# Fitting a helical minibinder to a VapC family toxin

The binder covered a largely helical surface of a Hymenobacter VapC family toxin, part of a type II toxin-antitoxin system. Aromatic and aliphatic side chains ran across this surface, with charged residues along its margins.

Target sequence: MKYLLDTNAFLVGITDFESLRLSYQRVLTDAANELVISPASIWEMAIKVRLGKLDLQGVSLDDATGRLRVQQKIRLLDIKQSHLLRIATLPKVKDHGDPFDFLIIAQALTENLPVLTSDRKFVDYGVNVVQ

Starting binder, 78 residues in three helices: GKERLTEKEKEALIEFVEDMVESLIEEAEEGGWFDPDDPGAYEDFAEELEEFLEDFRNHLEKNDDAEEAAEMLAQFAQ

The two are predicted to dock like this:
């Protein structure tokens, strides 16, 4: 089955895998699953590293993402025109929170993908989340 | 698929990029970002984001191709 990771699930998966919920660990280790991450998550991580707000524990972001593409077969879910059309039609929520999540939500809804996330905003938009 | 953006869709996408840029700038300000090797790094960061926003606006003013808009955002996100 194909799963989309939110930024936090990806980060914890590479830095502290054993702290993830067992359901996430099972999804991430099942070789039958396809795993994808949004460019929005890459961008958010790159900025937070540059701002000193994210510590990849001695691994560069290039190395972390390269290891995941080769070793764990996590692929980028490229931004498509259909994803942008979805963004343009989603209801705007008065939320100062996270435009990166909004793009991830749009991709999940458009591609009909379950998401590894604990953020309630995903459920509020009707995204299928892994419990 | 080469769908064309309506003016309403262009406005929504521009607003999305504005919100993204504002969020990144606010994150940098709240974090007290300072690079002692590059004291102007915050201003350079903010300028880069504002230049992307201006470029994105200008692109959508001249173009309504949804695929090109997606490519522009994807490249910037990397």
């Amino acid at each position: 089955m194909k799963y989309l990771l939110d930024t936090n699930a990806f980060l914890v998966g590479i830095t502290d895998f054993e702290s993830l919920r067992l359901s996430y660990q099972r999804v991430l280790t099942d070789a039958a699953n396809e795993l994808v991450i949004s460019p929005a998550s890459i961008w958010e991580m790159a900025i937070k590293v540059r701002l000193g707000k994210l510590d990849l524990q001695g691994v560069s972001l290039d190395d972390a993402t390269g290891r995941l593409r080769v070793q764990q077969k996590i692929r980028l879910l490229d931004i498509k025109q259909s994803h942008l059309l979805r963004i343009a039609t989603l209801p705007k929520v008065k939320d100062h929170g996270d435009p990166f999540d909004f793009l991830i939500i749009a991709q999940a809804l458009t591609e009909n993908l379950p998401v590894l996330t604990s953020d309630r905003k995903f459920v509020d938009y009707g995204v299928n989340v892994v419990q | 698929g080469k769908e064309r953006l309506t003016e309403k869709e262009k406005e929504a996408l521009i607003e999305f990029v504005e919100d993204m840029v504002e969020s990144l700038i606010e994150e940098a300000e709240e974090g007290g970002w300072f690079d002692p090797d590059d004291p102007g790094a915050y201003e350079d960061f903010a300028e880069e984001l504002e230049e992307f926003l201006e470029d994105f606006r200008n692109h959508l003013e001249k173009n309504d191709d949804a695929e090109e808009a997606a490519e522009m955002l994807a490249q910037f996100a990397q």

All structures were modelled, and every effect on binding was inferred from the predicted interface rather than measured. Each variant was built from the best design so far, called the working design, and compared with it. Changes were always made in the binder.

## Variant 1: Asp19Ser and Leu49Thr

Asp19, in helix 1, grazed target Lys92 and Pro99, while Leu49, in helix 2, had no steady partner on the toxin. The variant ranked worse and could not be placed reliably. Losing a carboxylate near lysine, or a leucine that supported the fold, may have contributed.

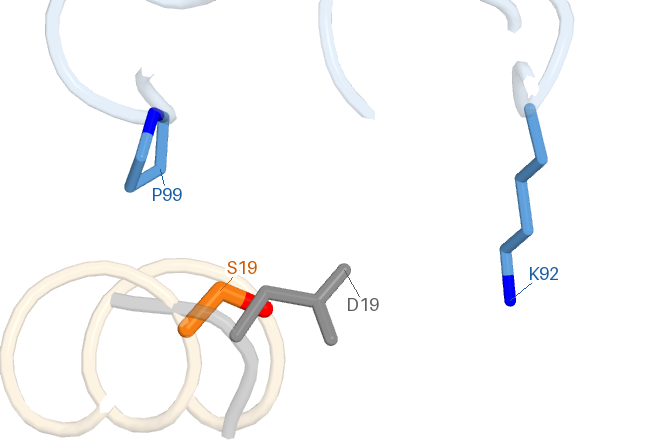
Asp19Ser beside target Lys92 and Pro99, with the old side chain gray, the new one orange and target residues blue. Only one of the repeated predictions is pictured each time, with dashes for its possible hydrogen bonds; the description keeps to bonds found in a majority of the models.

## Variant 2: Glu9Arg and Ser23Arg

In helix 1, Glu9 rested on target Ala88 and Ser23 on target Pro99. Introducing two arginines was predicted to destabilize the complex. No dependable binding geometry emerged, leaving their separate effects unknown.

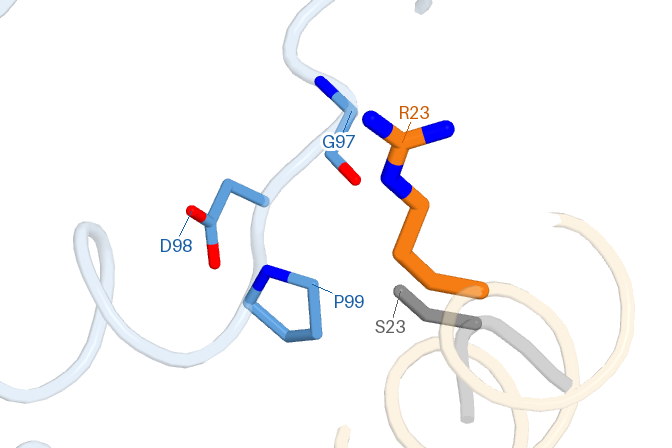
Ser23Arg with target Gly97, Asp98 and Pro99.

## Variant 3: Glu9Tyr, Glu30Trp and Ala66Met

Glu9 met target Ala88, Glu30 had no consistent contact, and Ala66, in helix 3, brushed target Gln81 and Leu84. These changes were expected to reduce affinity. The binder's placement became uncertain, perhaps because of the added bulk.

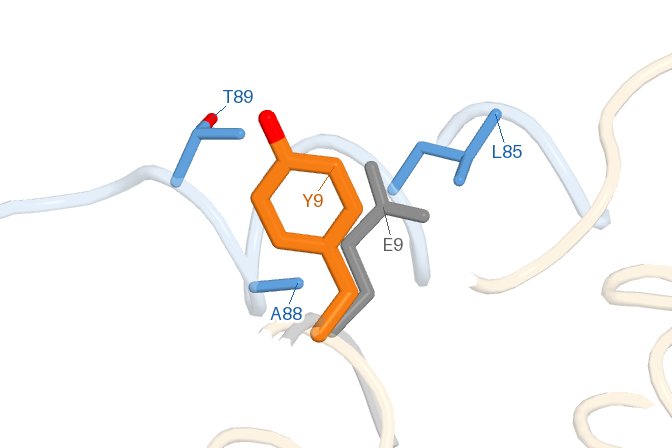
Glu9Tyr, overlaid on the earlier design's pose, with target Leu85, Ala88 and Thr89.

## Variant 4: Phe16Glu and Leu73Phe

Phe16, in helix 1, sat against target Ile87, Pro99 and Phe102; Leu73, in helix 3, lightly touched target Ile79 and Leu84. The pair ranked worse, with no credible arrangement of the complex. Burying a carboxylate in a nonpolar patch is costly, making Glu16 the likelier cause.

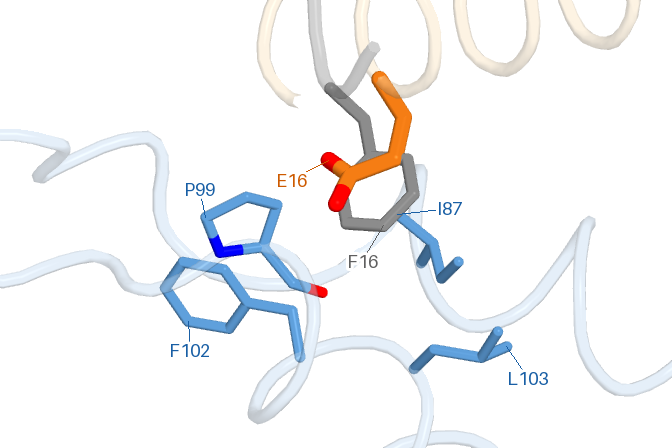
Phe16Glu with target Ile87, Pro99, Phe102 and Leu103.

## Variant 5: Glu3Arg, Leu5Arg and Leu24Phe

In the N-terminal loop, Glu3 lay against target Leu85 and Leu5 skimmed it. Leu24, in helix 1, contacted target Ile47 and Phe100. The prediction was for reduced affinity. Without a reliable model of the complex, no single change could be blamed.

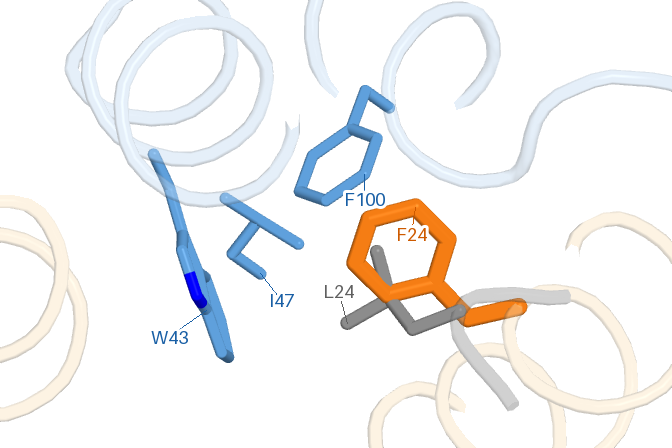
Leu24Phe with target Trp43, Ile47 and Phe100.

## Variant 6: Glu27Phe

Glu27, late in helix 1, engaged target Lys53 through packing, a backbone hydrogen bond and a salt bridge. Its replacement ranked worse, and the binder found no well-defined position. Phenylalanine cannot form the salt bridge, which may have helped anchor this particular design.

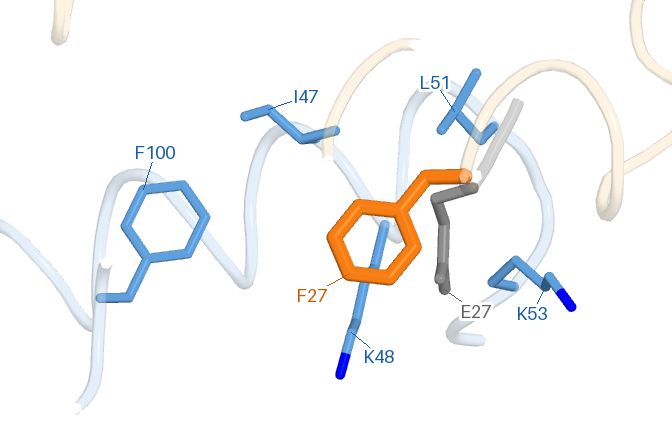
Glu27Phe with target Ile47, Lys48, Leu51, Lys53 and Phe100.

## Variant 7: Ser23Lys and Trp33Asp

Ser23 touched target Pro99, and Trp33, in the loop after helix 1, leaned on target Leu51. Together the changes were predicted to stabilize the complex, and this became the working design. Lys23 kept the proline contact. Asp33 only grazed target Leu51 and Gly52, while binder Phe34 now packed against that leucine, suggesting that the loop had reseated itself.

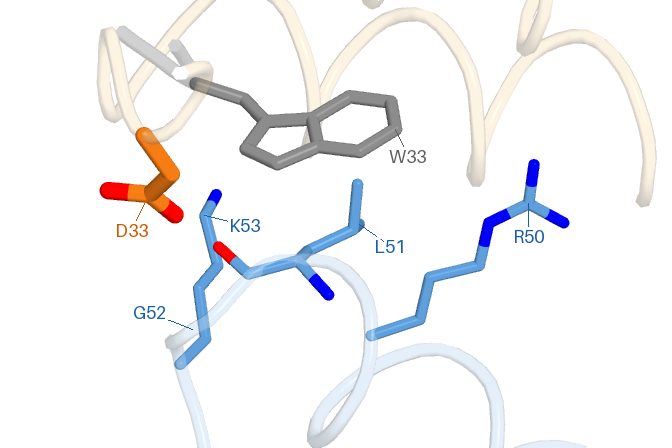
Trp33Asp with target Arg50, Leu51, Gly52 and Lys53.

## Variant 8: Ala12Phe and Ala74Phe

Ala12, in helix 1, faced target Ala88, and Ala74, in helix 3, just reached target Ile79. The double change ranked worse. No trustworthy pose was found, possibly because one or both sites lacked room for a ring.

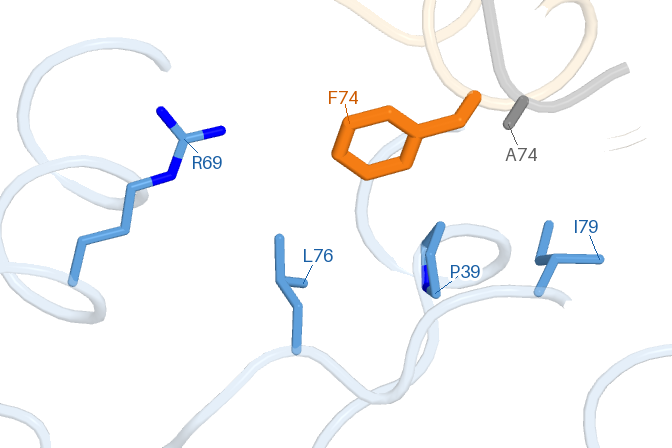
Ala74Phe with target Pro39, Arg69, Leu76 and Ile79.

## Variant 9: Ala74Asn

Here Ala74, with its faint contact to target Ile79, was changed alone. Asparagine was expected to enhance affinity and was carried forward. It packed against Ile79 and hydrogen-bonded to its backbone, and binder Leu73 settled onto target Leu84. Satisfying an exposed backbone group in a target loop probably outweighed the loss of packing by binder Glu9 on target Leu85 and binder Ala77 on target Trp43.

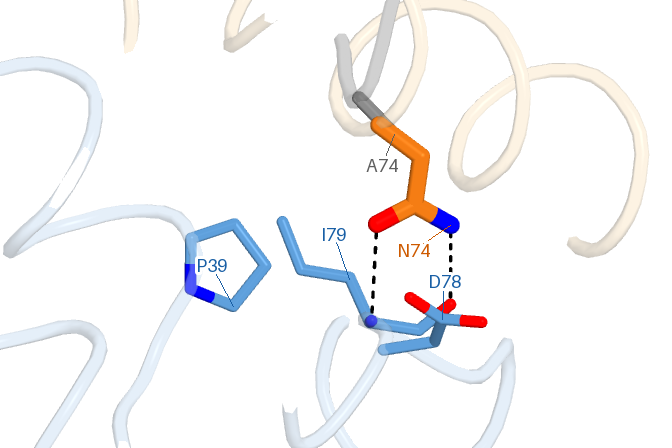
Ala74Asn with target Pro39, Asp78 and Ile79.

## Variant 10: Glu3Ala and Glu67Lys

Glu3 packed against target Leu85, and Glu67, in helix 3, brushed target Gln81. The ranking was essentially unchanged, so the working design stayed. Both new residues made only glancing contacts, and gains and losses elsewhere may have cancelled.

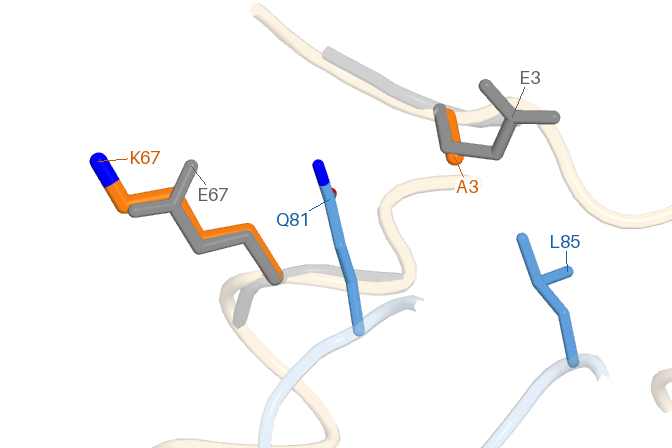
Glu3Ala and Glu67Lys with target Gln81 and Leu85.

## Variant 11: Leu24Phe and Ala70Lys

Leu24 touched target Ile47 and Phe100, while Ala70, in helix 3, nestled against target Ile79, Lys80 and Leu84. The variant was predicted to destabilize the complex. Phe24 additionally reached target Trp43, but binder Phe52 lost that partner, and Lys70 lost target Leu84. The new ring may merely have displaced another, while Lys70 brought positive charge near target Lys80.

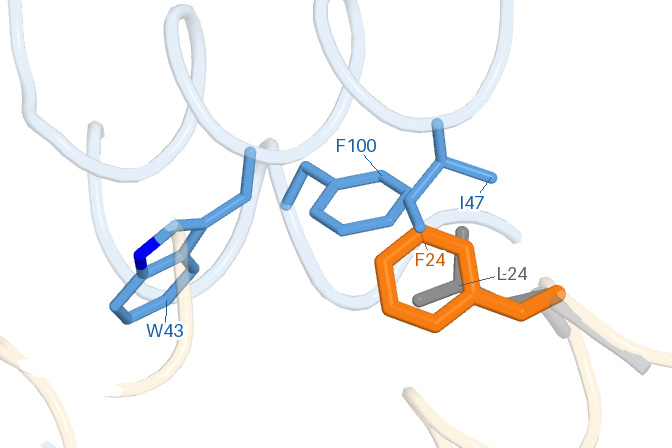
Leu24Phe beside target Trp43, Ile47 and Phe100.

## Variant 12: Gly32Met and Ala66Thr

Gly32, in the loop after helix 1, skimmed target Leu51 and Lys53; Ala66 rested on target Gln81. This combination ranked worse. Thr66 added a hydrogen bond to Gln81, but Met32 found no steady partner, and binder Asp33 and Phe34 lost their backbone hydrogen bond and packing, respectively, with target Leu51. The loop may have needed glycine's conformational freedom.

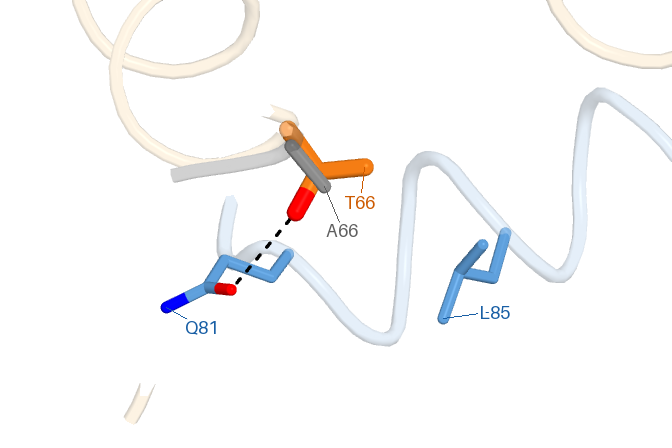
Ala66Thr with target Gln81 and Leu85.

## Variant 13: Glu9Gln and Phe16Leu

Glu9 lay on target Ala88, and Phe16 on target Ile87, Pro99, Phe102 and Leu103. Enhanced affinity was predicted, and both changes entered the working design. Gln9 kept its contact, and Leu16 kept all but Leu103, which binder Met20 picked up. Binder Lys23 formed a salt bridge with target Glu44, though it also approached target Lys48. A smaller hydrophobe may have let helix 1 settle, but neither change was tested alone.

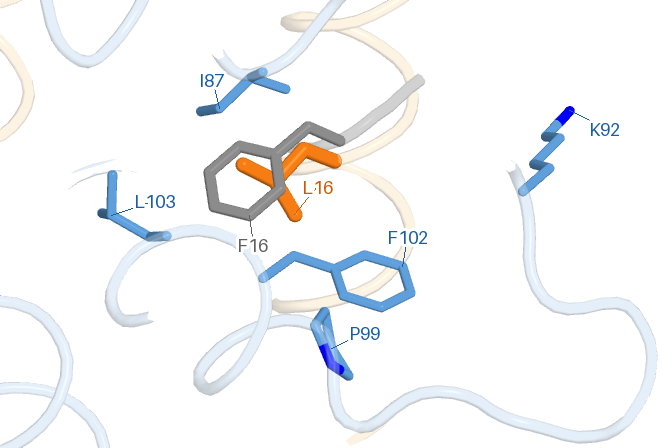
Phe16Leu with target Ile87, Lys92, Pro99, Phe102 and Leu103.

## Variant 14: Glu3Arg, Gly32Asp and Glu48Gln

Glu3 touched target Gln81 and Leu85, with a backbone hydrogen bond to the former. Gly32 grazed target Leu51 and Lys53, and Glu48, in helix 2, paired with target Arg50. The changes were expected to reduce affinity. Arg3 lost the hydrogen bond, Gln48 the salt bridge, and Asp32 any steady contact. The loop's hold on target Leu51 again loosened, consistent with a role for glycine.

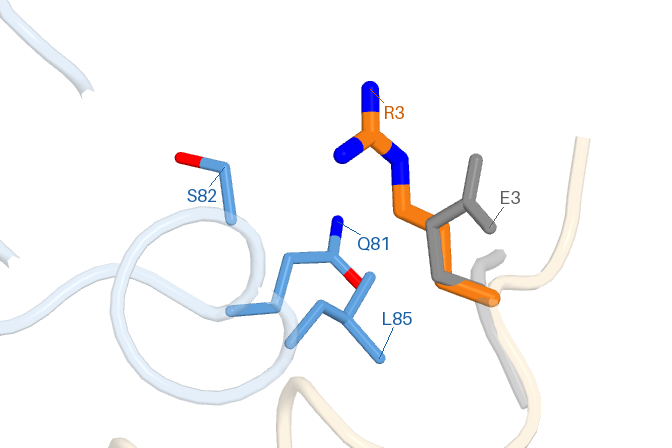
Glu3Arg with target Gln81, Ser82 and Leu85.

## Variant 15: Leu13Val, Glu27Ala and Ala66Arg

Leu13, in helix 1, spanned target Leu84 and Ile87, Glu27 packed and hydrogen-bonded with target Lys53, and Ala66 met target Gln81. The trio ranked worse. Val13 no longer reached Ile87, and Ala27 lost the backbone hydrogen bond. Arg66 extended to target Leu85, apparently displacing binder Glu3 from both Gln81 and Leu85.

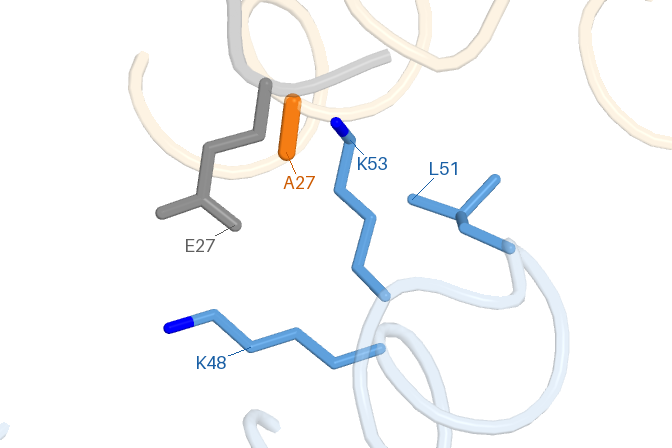
Glu27Ala with target Lys48, Leu51 and Lys53.

## Variant 16: Ala12Val and Leu49Phe

Ala12 touched target Ala88, and Leu49 made slight contact with target Ile47. The complex was predicted to be destabilized. Yet Val12 added target Ile87, and Phe49 packed against Ile47. Binder Lys23 moved away from target Glu44 and Lys48, but the contacts did not clearly explain the result.

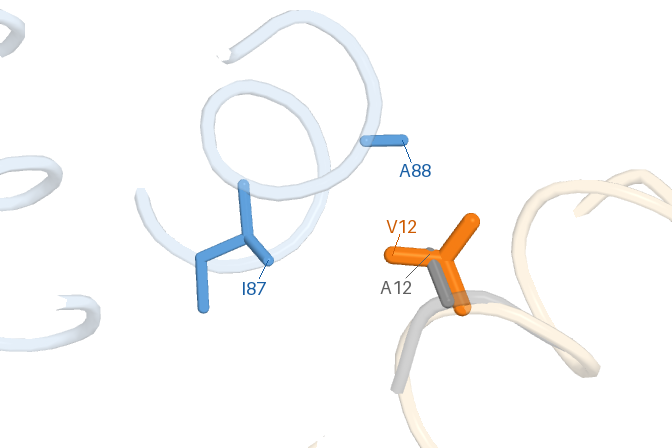
Ala12Val with target Ile87 and Ala88.

## Variant 17: Leu24Thr, Glu27Phe and Leu49Phe

Leu24 contacted target Ile47 and Phe100, Glu27 engaged target Lys53, and Leu49 grazed Ile47. The variant ranked better, and all three changes were kept. Thr24 hydrogen-bonded to target Trp43 and stayed on Ile47, giving up Phe100. Phe27 packed against target Ile47 and Lys48 while retaining the backbone hydrogen bond to Lys53, and Phe49 covered Trp43 and Ile47.

Both phenylalanines had appeared in poorer variants, so context evidently mattered. The smaller Thr24 may have made room for them, and Glu27 no longer had its original salt bridge to lose.

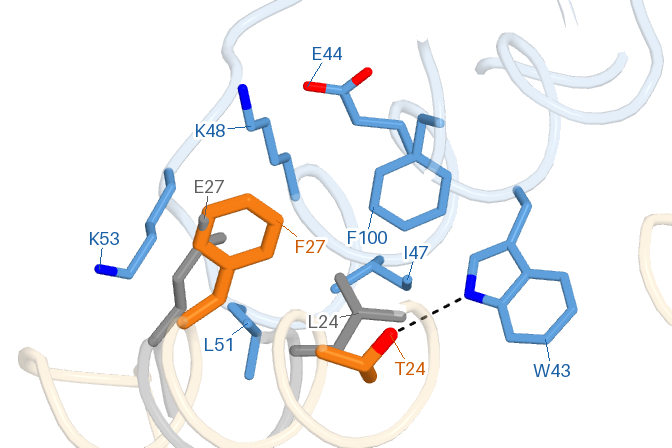
Glu27Phe and Leu24Thr with target Trp43, Glu44, Ile47, Lys48, Leu51, Lys53 and Phe100.

## What the target asks of a binder

Variant 17 was the best design overall, ranking far better than the start, with a confidently predicted interface. It carried Glu9Gln, Phe16Leu, Ser23Lys, Leu24Thr, Glu27Phe, Trp33Asp, Leu49Phe and Ala74Asn.

Final binder: GKERLTEKQKEALIELVEDMVEKTIEFAEEGGDFDPDDPGAYEDFAEEFEEFLEDFRNHLEKNDDAEEAAEMLNQFAQ

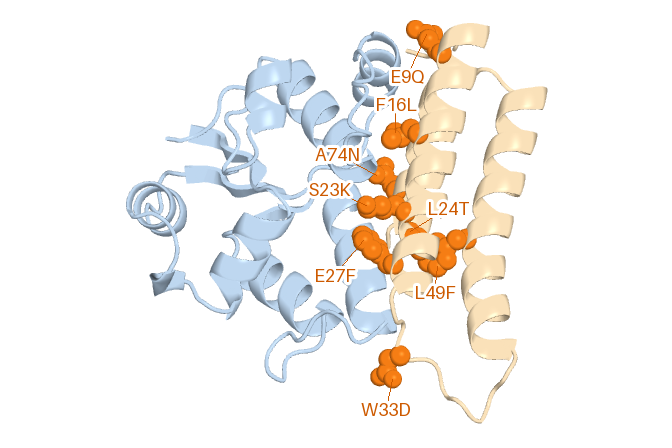
The final complex, with the target pale blue, the binder pale orange and side chains that differ from the start as orange spheres.

The predictions favored nonpolar coverage of two neighbouring patches. Target Trp43 and Ile47 were covered by binder Met20 and phenylalanines 27, 49, 52 and 76, with a small hydrogen-bonding threonine at 24. Target Leu84, Ile87, Pro99 and Phe102 suited leucines at binder positions 13, 16 and 73.

At the margins, the favored design supplied specific polar partners: Asn74 for the backbone of target Ile79, Glu48 for target Arg50, and Glu15 and Asp19 for target Lys92. Its Gly32–Asp33–Phe34 loop held target Leu51.

The predictions argued against a charge at binder position 16, phenylalanine at 24, replacing Gly32, and enlarging alanines 12, 66 or 70, although each was tested only alongside other changes. Extra contacts alone did not ensure a better ranking; the predictions favored side chains that fitted together with their neighbours.